Scientist: A loop histidine stands out at this site on our target, a bacterial ketosteroid isomerase-like protein. The target sequence is: MSLVHDAGAKSRAAAMARDKDAWLALFADDAVVEDPIGPSHFDPEGKGHRGKQAIAAFFDMAIAPSELEFVFERSYVCGNEEANVGHIVITAAGYRVIAEGVFTYRVNDDGKIVALRAYWELDKAAATATKV

The starting binder is a nanobody: QLQLVESGGGLVQAGGSMRLSCAASGSILFDRMGWHRQAPGKQRELVAAISGWTEYIDDSVKGRFTISRDNTKNTVYLQMNSLKVEDTAVYYCARTIYSSRGRKTYWGQGTQVTVSS

Backbone model:
């Protein structure tokens, strides 16, 4: 089993458990999180959440108030990178939302995540919203 | 997305309450929705905003104003309690829509809130 596959699995497990310390420990000091990539309500400038302080703030904004389920249909491991095709079920603020797309991880030689980049479209996900 | 319709403004006595509404076309779930106000002779200032699962309330109104939304009606609300004369202003709804190509902010025409002593 590859380092990147293990790191991705641990990232998803920590996020589902809302374990901030375990989740942050998986990242390199200079890592970037883009979820989704580009300008968004979590990242208005679309420059990414860079470094552990910004990544911790992203956890508090997006992960801590959410229940997450990851449903990945296909996965591709290429060197230190992994792409996962599928969707995330996000339950937050009284709504359930499906974020369908591609969810990627890149690790360094120590197996720390240096990039978490999620390809999903805000308008398409918003259209799936149902009240819970 | 094309237009924002504010409602709920008017005249109220100091110490009273008022609820402003802003109805948007299309889903606001992943938008930044905000309320700004502009008193005579002053610059427009942010009062409250809701973005994703996070709310912002300006310190000048904290404890008195709250922001909320109803995503099934695509409407954001500003509940204003314990109103003061200095809250007198035109209140504007702002909607920021994000896409892969950037962001764009739309403004309502504003609704007057007048607080009398």
């Amino acid at each position: 089993m590859s380092l990147v596959h293990d790191a991705g699995a641990k990232s998803r497990a920590a996020a589902m458990a809302r374990d901030k310390d375990a989740w942050l420990a998986l990242f390199a000091d200079d890592a970037v999180v883009e979820d989704p990539i580009g300008p968004s309500h979590f990242d208005p400038e679309g420059k990414g959440h860079r470094g552990k302080q910004a990544i911790a703030a992203f956890f508090d904004m997006a992960i801590a108030p959410s229940e997450l389920e990851f449903v990945f249909e296909r996965s591709y491991v290429c060197g230190n990178e992994e792409a996962n095709v599928g969707h995330i079920v996000i339950t937050a603020a009284g709504y359930r939302v499906i974020a369908e797309g591609v969810f990627t991880y890149r690790v360094n030689d120590d197996g720390k995540i240096v990039a978490l980049r999620a390809y999903w479209e805000l308008d398409k996900a918003a259209a799936t919203a149902t009240k819970v | 997305q094309l237009q924002l319709v504010e409602s709920g403004g008017g005249l109220v006595q100091a110490g009273g309450s008022m609820r402003l509404s802003c109805a948007a076309s299309g889903s606001i779930l992943f938008d930044r929705m905000g309320w700004h106000r502009q008193a005579p002779g002053k610059q427009r200032e942010l009062v409250a905003a809701i973005s994703g699962w996070t709310e912002y309330i300006d310190d000048s109104v904290k404890g008195r104003f709250t922001i909320s939304r109803d995503n099934t009606k695509n409407t954001v609300y500003l509940q204003m309690n314990s109103l003061k004369v200095e809250d007198t202003a035109v209140y504007y709804c702002a909607r920021t829509i994000y896409s892969s190509r950037g962001r764009k902010t739309y403004w309502g025409q504003g609704t007057q809130v007048t607080v009398s002593s």

How do they meet?

Colleague: Every structure and outcome here is computed, with nothing measured. Numbering runs sequentially along each chain, not by an antibody scheme. That histidine, target His41, meets Phe30 in the binder's CDR1, Ser51 in CDR2 and Tyr98 in CDR3. This design is our first reference.

Scientist: What does Ser51→Phe/Thr54→Ser do in CDR2?

Colleague: It ties with the reference in silico and is not kept. Ser51's hydrogen bond to the target's His41 backbone gives way to glancing contacts from Phe51, while binder Arg32 picks up a bond to that backbone. Either residue at 54 only grazes target Met61.

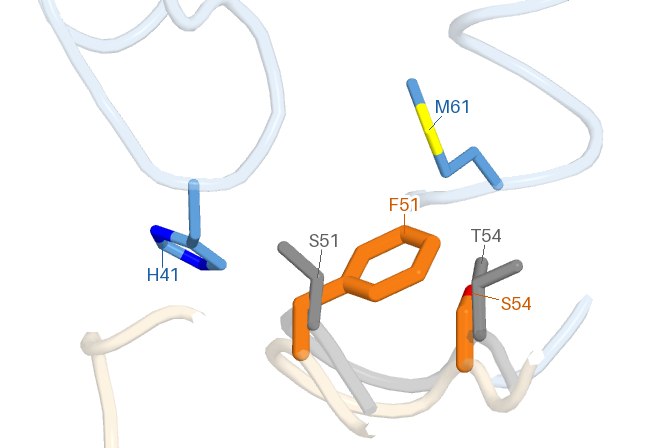
Ser51→Phe/Thr54→Ser near His41 and Met61, with old side chains gray, new ones orange and target residues blue. Only one of the repeated predictions is pictured each time, with dashes for its possible hydrogen bonds; the description keeps to bonds found in a majority of the models.

Scientist: And Tyr98→Ser in CDR3?

Colleague: That variant underperforms badly. Tyr98 lies against target Pro39, Ser40, His41 and Pro44, and serine is probably too small to cover that loop. No reliable pose emerges.

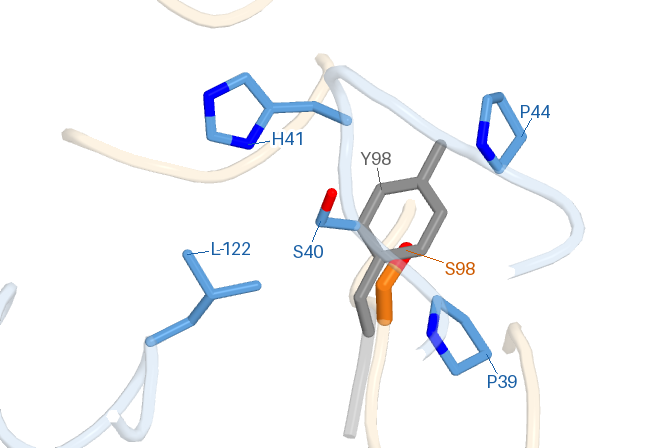
Tyr98→Ser beside target Pro39, Ser40, His41 and Pro44.

Scientist: What about Phe30→Thr/Gly52→Lys?

Colleague: It underperforms by a wide margin and cannot be placed with confidence. Phe30 nestles among target His41, Val97, Trp120, Leu122, Ala125 and Ala126, while Gly52 skims target His41 and Phe42. Lost hydrophobic packing or a crowded lysine could be responsible.

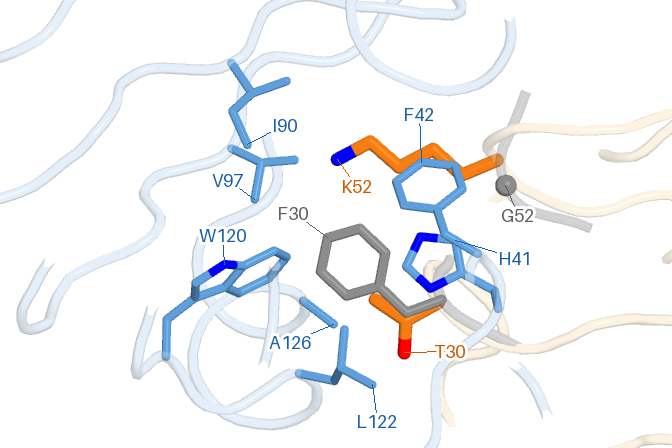
Phe30→Thr/Gly52→Lys laid onto the earlier pose, near target His41, Phe42 and Trp120.

Scientist: How does Trp53→Val/Ser100→Arg fare?

Colleague: It comes out about level, so the reference stays. Trp53 packs against target Phe42, Pro65, Ala92 and Ala93 and hydrogen-bonds to Ser66; in a shifted pose, Val53 meets Met61 instead. In CDR3, Arg100 gains contact with target Glu121 but sits near the like-charged Lys124. Gains and losses may cancel.

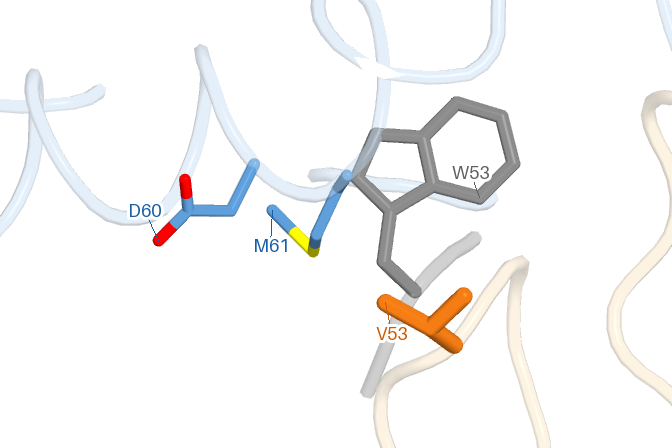
Trp53→Val near target Asp60 and Met61, with the old binder laid onto the new pose.

Scientist: And Phe30→His/Tyr98→Thr?

Colleague: The pair underperforms severely, with no dependable pose. A more polar ring faces the target's hydrophobic patch around Trp120, and a short side chain faces its His41 loop. Either could do the damage.

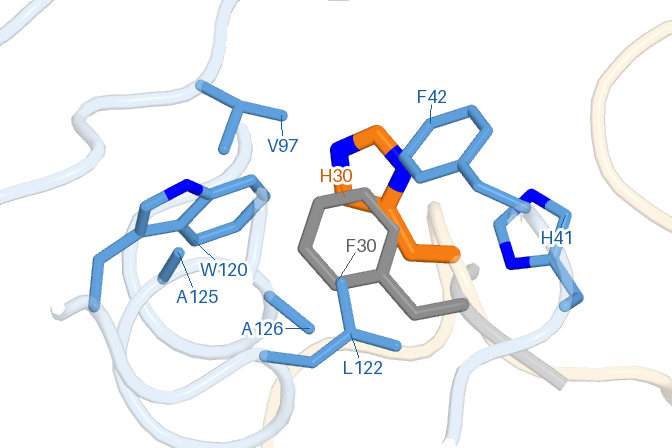
Phe30→His among target His41, Val97, Trp120 and Leu122.

Scientist: What comes of Gly52→Tyr/Trp53→Val?

Colleague: It underperforms the reference. The tryptophan that reaches target Pro65 and Ser66 is gone, and the pose is too uncertain to show what the tyrosine does.

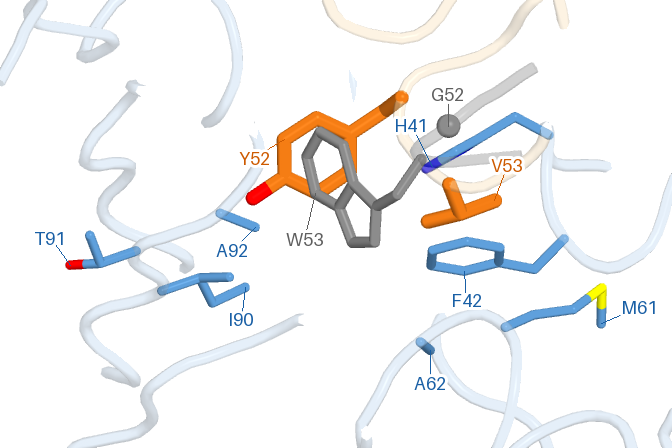
Gly52→Tyr/Trp53→Val laid onto the earlier pose, near target Phe42, Met61 and Ala92.

Scientist: And Phe30→Leu alone?

Colleague: Leucine underperforms too, leaving no trustworthy pose. Since it is also hydrophobic, the target patch around Val97, Trp120 and Leu122 seems to need the size or flat shape of the phenyl ring.

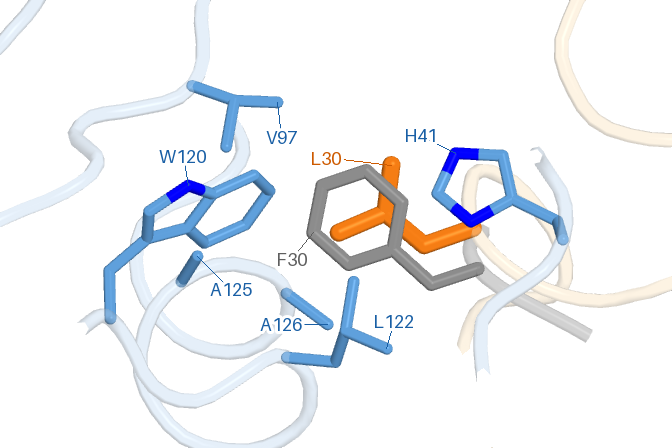
Phe30→Leu among target Val97, Trp120 and Leu122.

Scientist: What about Ser51→Phe alone?

Colleague: It outperforms the reference in silico and takes its place. Phe51 gives up serine's bond to the target's His41 backbone and packs against Phe42. Binder Arg32 now bonds to that backbone and rests on target His41 and Pro44, so the gain plausibly comes from added packing with the bond replaced. The earlier tie suggests Thr54→Ser offsets this benefit.

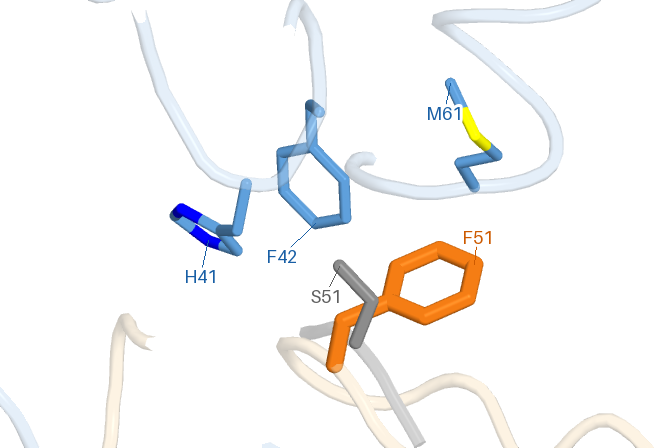
Ser51→Phe beside target His41, Phe42 and Met61.

Scientist: How does Ser27→Arg/Arg103→Lys do?

Colleague: It roughly matches the reference and is set aside. In CDR1, Arg27 packs against target Ala126 and Ala127, where serine hardly reaches. In CDR3, Lys103 preserves arginine's hydrogen bond to the target's Pro44 backbone and salt bridge with Glu45, so either positive side chain appears to serve.

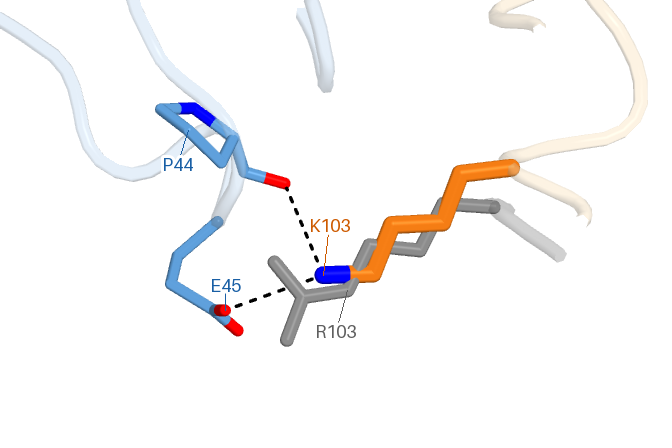
Arg103→Lys beside target Pro44 and Glu45.

Scientist: And Gly52→Tyr/Trp53→Ala?

Colleague: This variant outperforms and becomes the reference. Where glycine offers little, Tyr52 packs against target Phe42, Ala62, Pro65 and Ala92 and takes over tryptophan's hydrogen bond to Ser66. Ala53 still touches target Pro65. The pose shifts, bringing binder Ile28 and Leu29 onto target Tyr95. Alanine may leave room for the relocated ring, though the earlier valine version also lacks Phe51, which clouds the comparison.

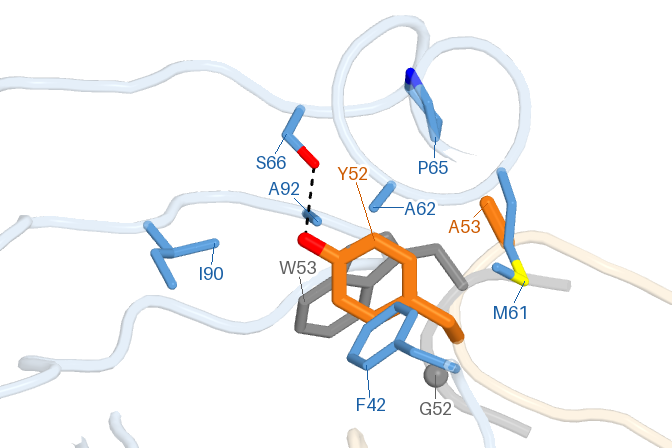
Gly52→Tyr/Trp53→Ala near target Phe42, Pro65, Ser66 and Ala92.

Scientist: What does Arg32→Tyr/Ala53→Val do?

Colleague: It underperforms in silico. Arg32 in CDR1 holds target His41 through packing and a backbone hydrogen bond, whereas Tyr32 finds no lasting contact. Val53 touches target Pro65 as alanine does, so position 32 looks the likelier cause, without being isolated.

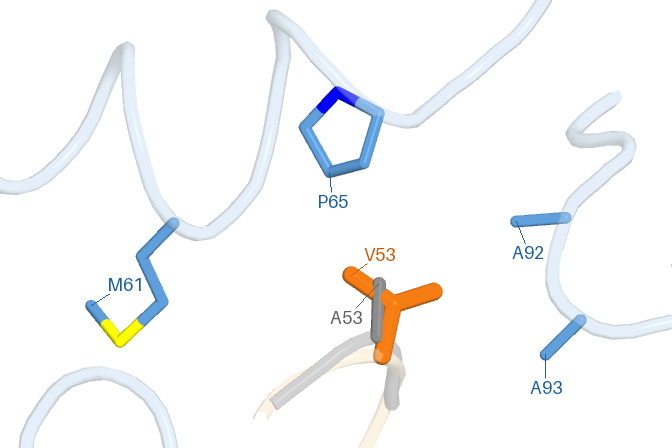
Ala53→Val near target Met61, Pro65 and Ala92.

Scientist: And Ser27→Ile/Asp31→His in CDR1?

Colleague: These mutations underperform as well. Ser27 rests on target Tyr95 in this reference, but Ile27 only brushes Ala126, and His31 loses aspartate's faint touch on target His41. Binder Ile28 and Leu29 also leave target Tyr95 and Val97, respectively, which may explain the decline.

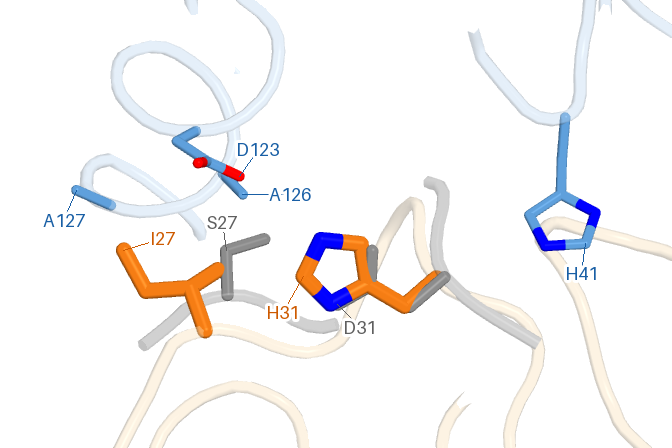
Ser27→Ile/Asp31→His near target His41 and Ala126, with the old binder laid onto the new pose.

Scientist: How about Met33→Ile/Arg101→Gly, in CDR1 and CDR3?

Colleague: It outperforms the reference, and both mutations carry forward. Neither position steadily touches the target before or after, so direct contacts don't explain it. The loops may settle differently: binder Phe30 regains target His41, and binder Arg32 regains Pro44 and the bond to the His41 backbone, though some packing on target Phe42 goes.

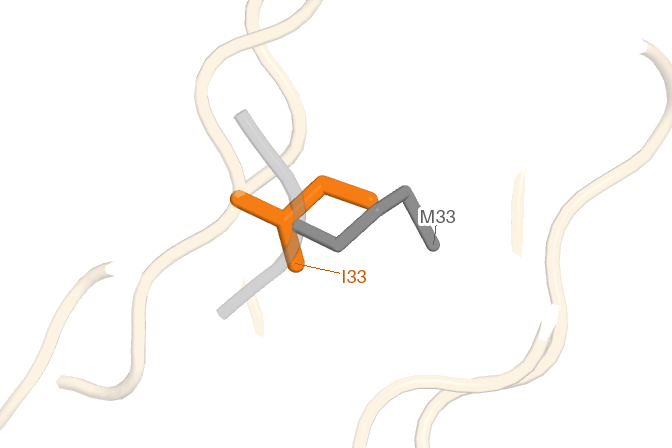
Met33→Ile, with no target residue close enough to be drawn.

Scientist: What happens with Tyr98→Leu?

Colleague: Performance is about even, so tyrosine stays. Leucine keeps the packing on target Pro39, Ser40 and His41, trading Leu122 for Pro44. Given the serine result, hydrophobic bulk seems to matter more here than a ring or hydroxyl.

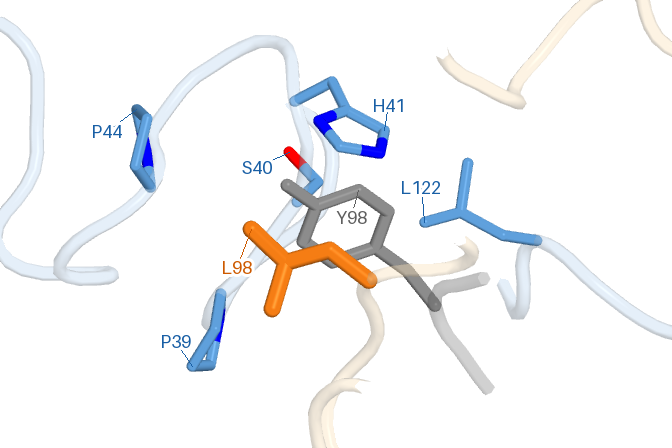
Tyr98→Leu beside target Pro39, His41, Pro44 and Leu122.

Scientist: And Phe30→Asp?

Colleague: It underperforms heavily, without a credible pose. Aspartate removes the ring from the target's Val97, Trp120 and Leu122 patch, where burying a charge is probably costly.

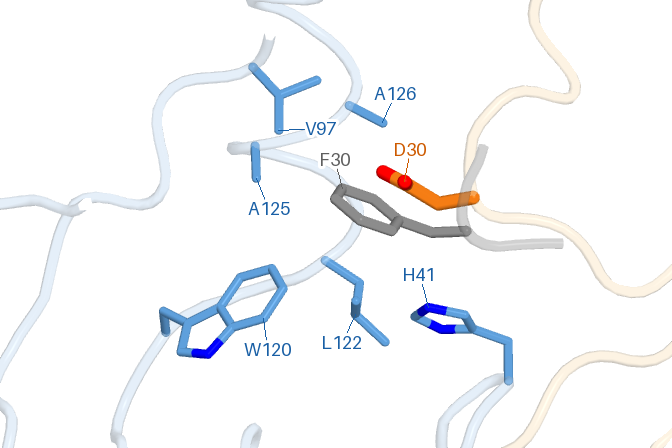
Phe30→Asp laid onto the earlier pose, among target Val97, Trp120 and Leu122.

Scientist: What about Leu29→Tyr/Arg32→Asn?

Colleague: In silico it greatly underperforms. Tyr29 keeps leucine's contacts with target Tyr95 and Val97 and adds a bond to the Ala92 backbone. Asn32 bonds to target His41 but lacks arginine's reach to Pro44. Binder Phe30 and Tyr52 both lose target His41, although new packing appears elsewhere, so the contacts only partly explain so large a drop.

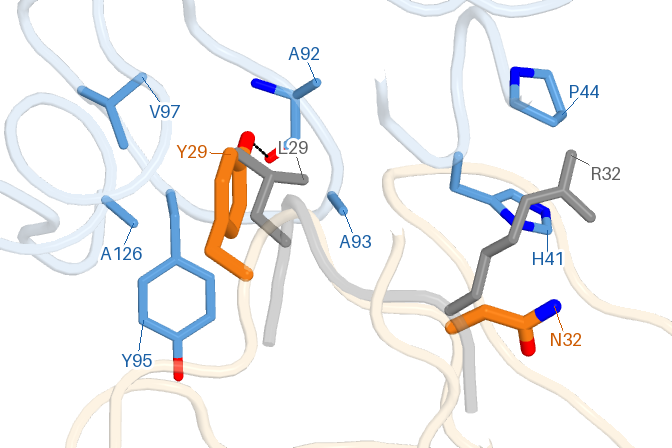
Leu29→Tyr/Arg32→Asn near target His41, Pro44, Ala92 and Tyr95.

Scientist: And Ala53→Ser/Tyr98→Lys?

Colleague: That variant underperforms sharply. Ser53 swaps packing on target Pro65 for a bond to the Asp60 backbone. Lys98 bonds to the target's Pro44 backbone but loses Pro39 and Leu122. The new hydrogen bonds apparently fail to repay the lost nonpolar packing, though the mutations cannot be judged separately.

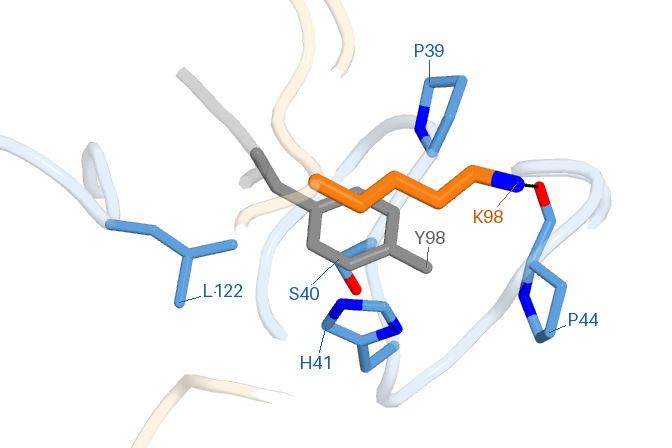
Tyr98→Lys beside target Pro39, His41, Pro44 and Leu122.

Scientist: Which design is best overall?

Colleague: The one carrying Met33→Ile/Ser51→Phe/Gly52→Tyr/Trp53→Ala/Arg101→Gly, which far outperforms the start in silico and has a confidently predicted interface. Its sequence is: QLQLVESGGGLVQAGGSMRLSCAASGSILFDRIGWHRQAPGKQRELVAAIFYATEYIDDSVKGRFTISRDNTKNTVYLQMNSLKVEDTAVYYCARTIYSSGGRKTYWGQGTQVTVSS

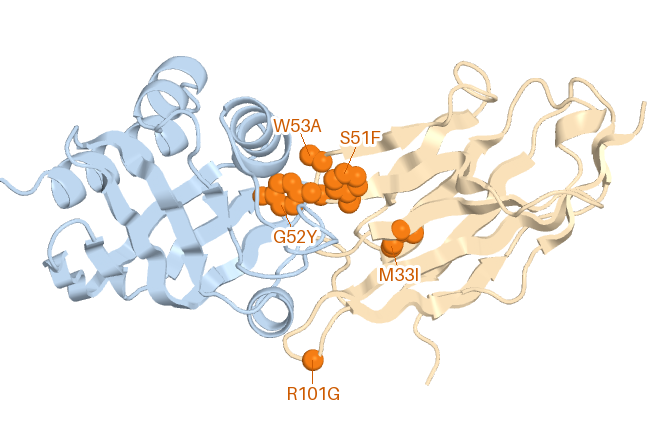
The final complex, with the target pale blue, the binder pale orange and side chains that differ from the start as orange spheres.

Scientist: So what does this target want from a binder?

Colleague: The predictions favor surrounding target His41 and covering the nonpolar surfaces beside it. On the binder, that means phenylalanine at 30 for the target's Trp120 patch, phenylalanine at 51, and a bulky hydrophobic residue, tyrosine or leucine, at 98. They also favor Tyr52, reaching target Ser66, paired with a small Ala53.

Around that core, binder Arg32 bonds to the target's His41 backbone, binder Ile28 and Leu29 cover target Tyr95, and a positive residue at 103 pairs with target Glu45. Binder Ile33 and Gly101, taken together, seem to help indirectly.

The predictions argue against smaller or polar replacements at 30 and serine at 98. Less certainly, because those mutations come in pairs, they also argue against lysine or threonine at 98, replacing Arg32, and trading nonpolar packing for extra hydrogen bonds.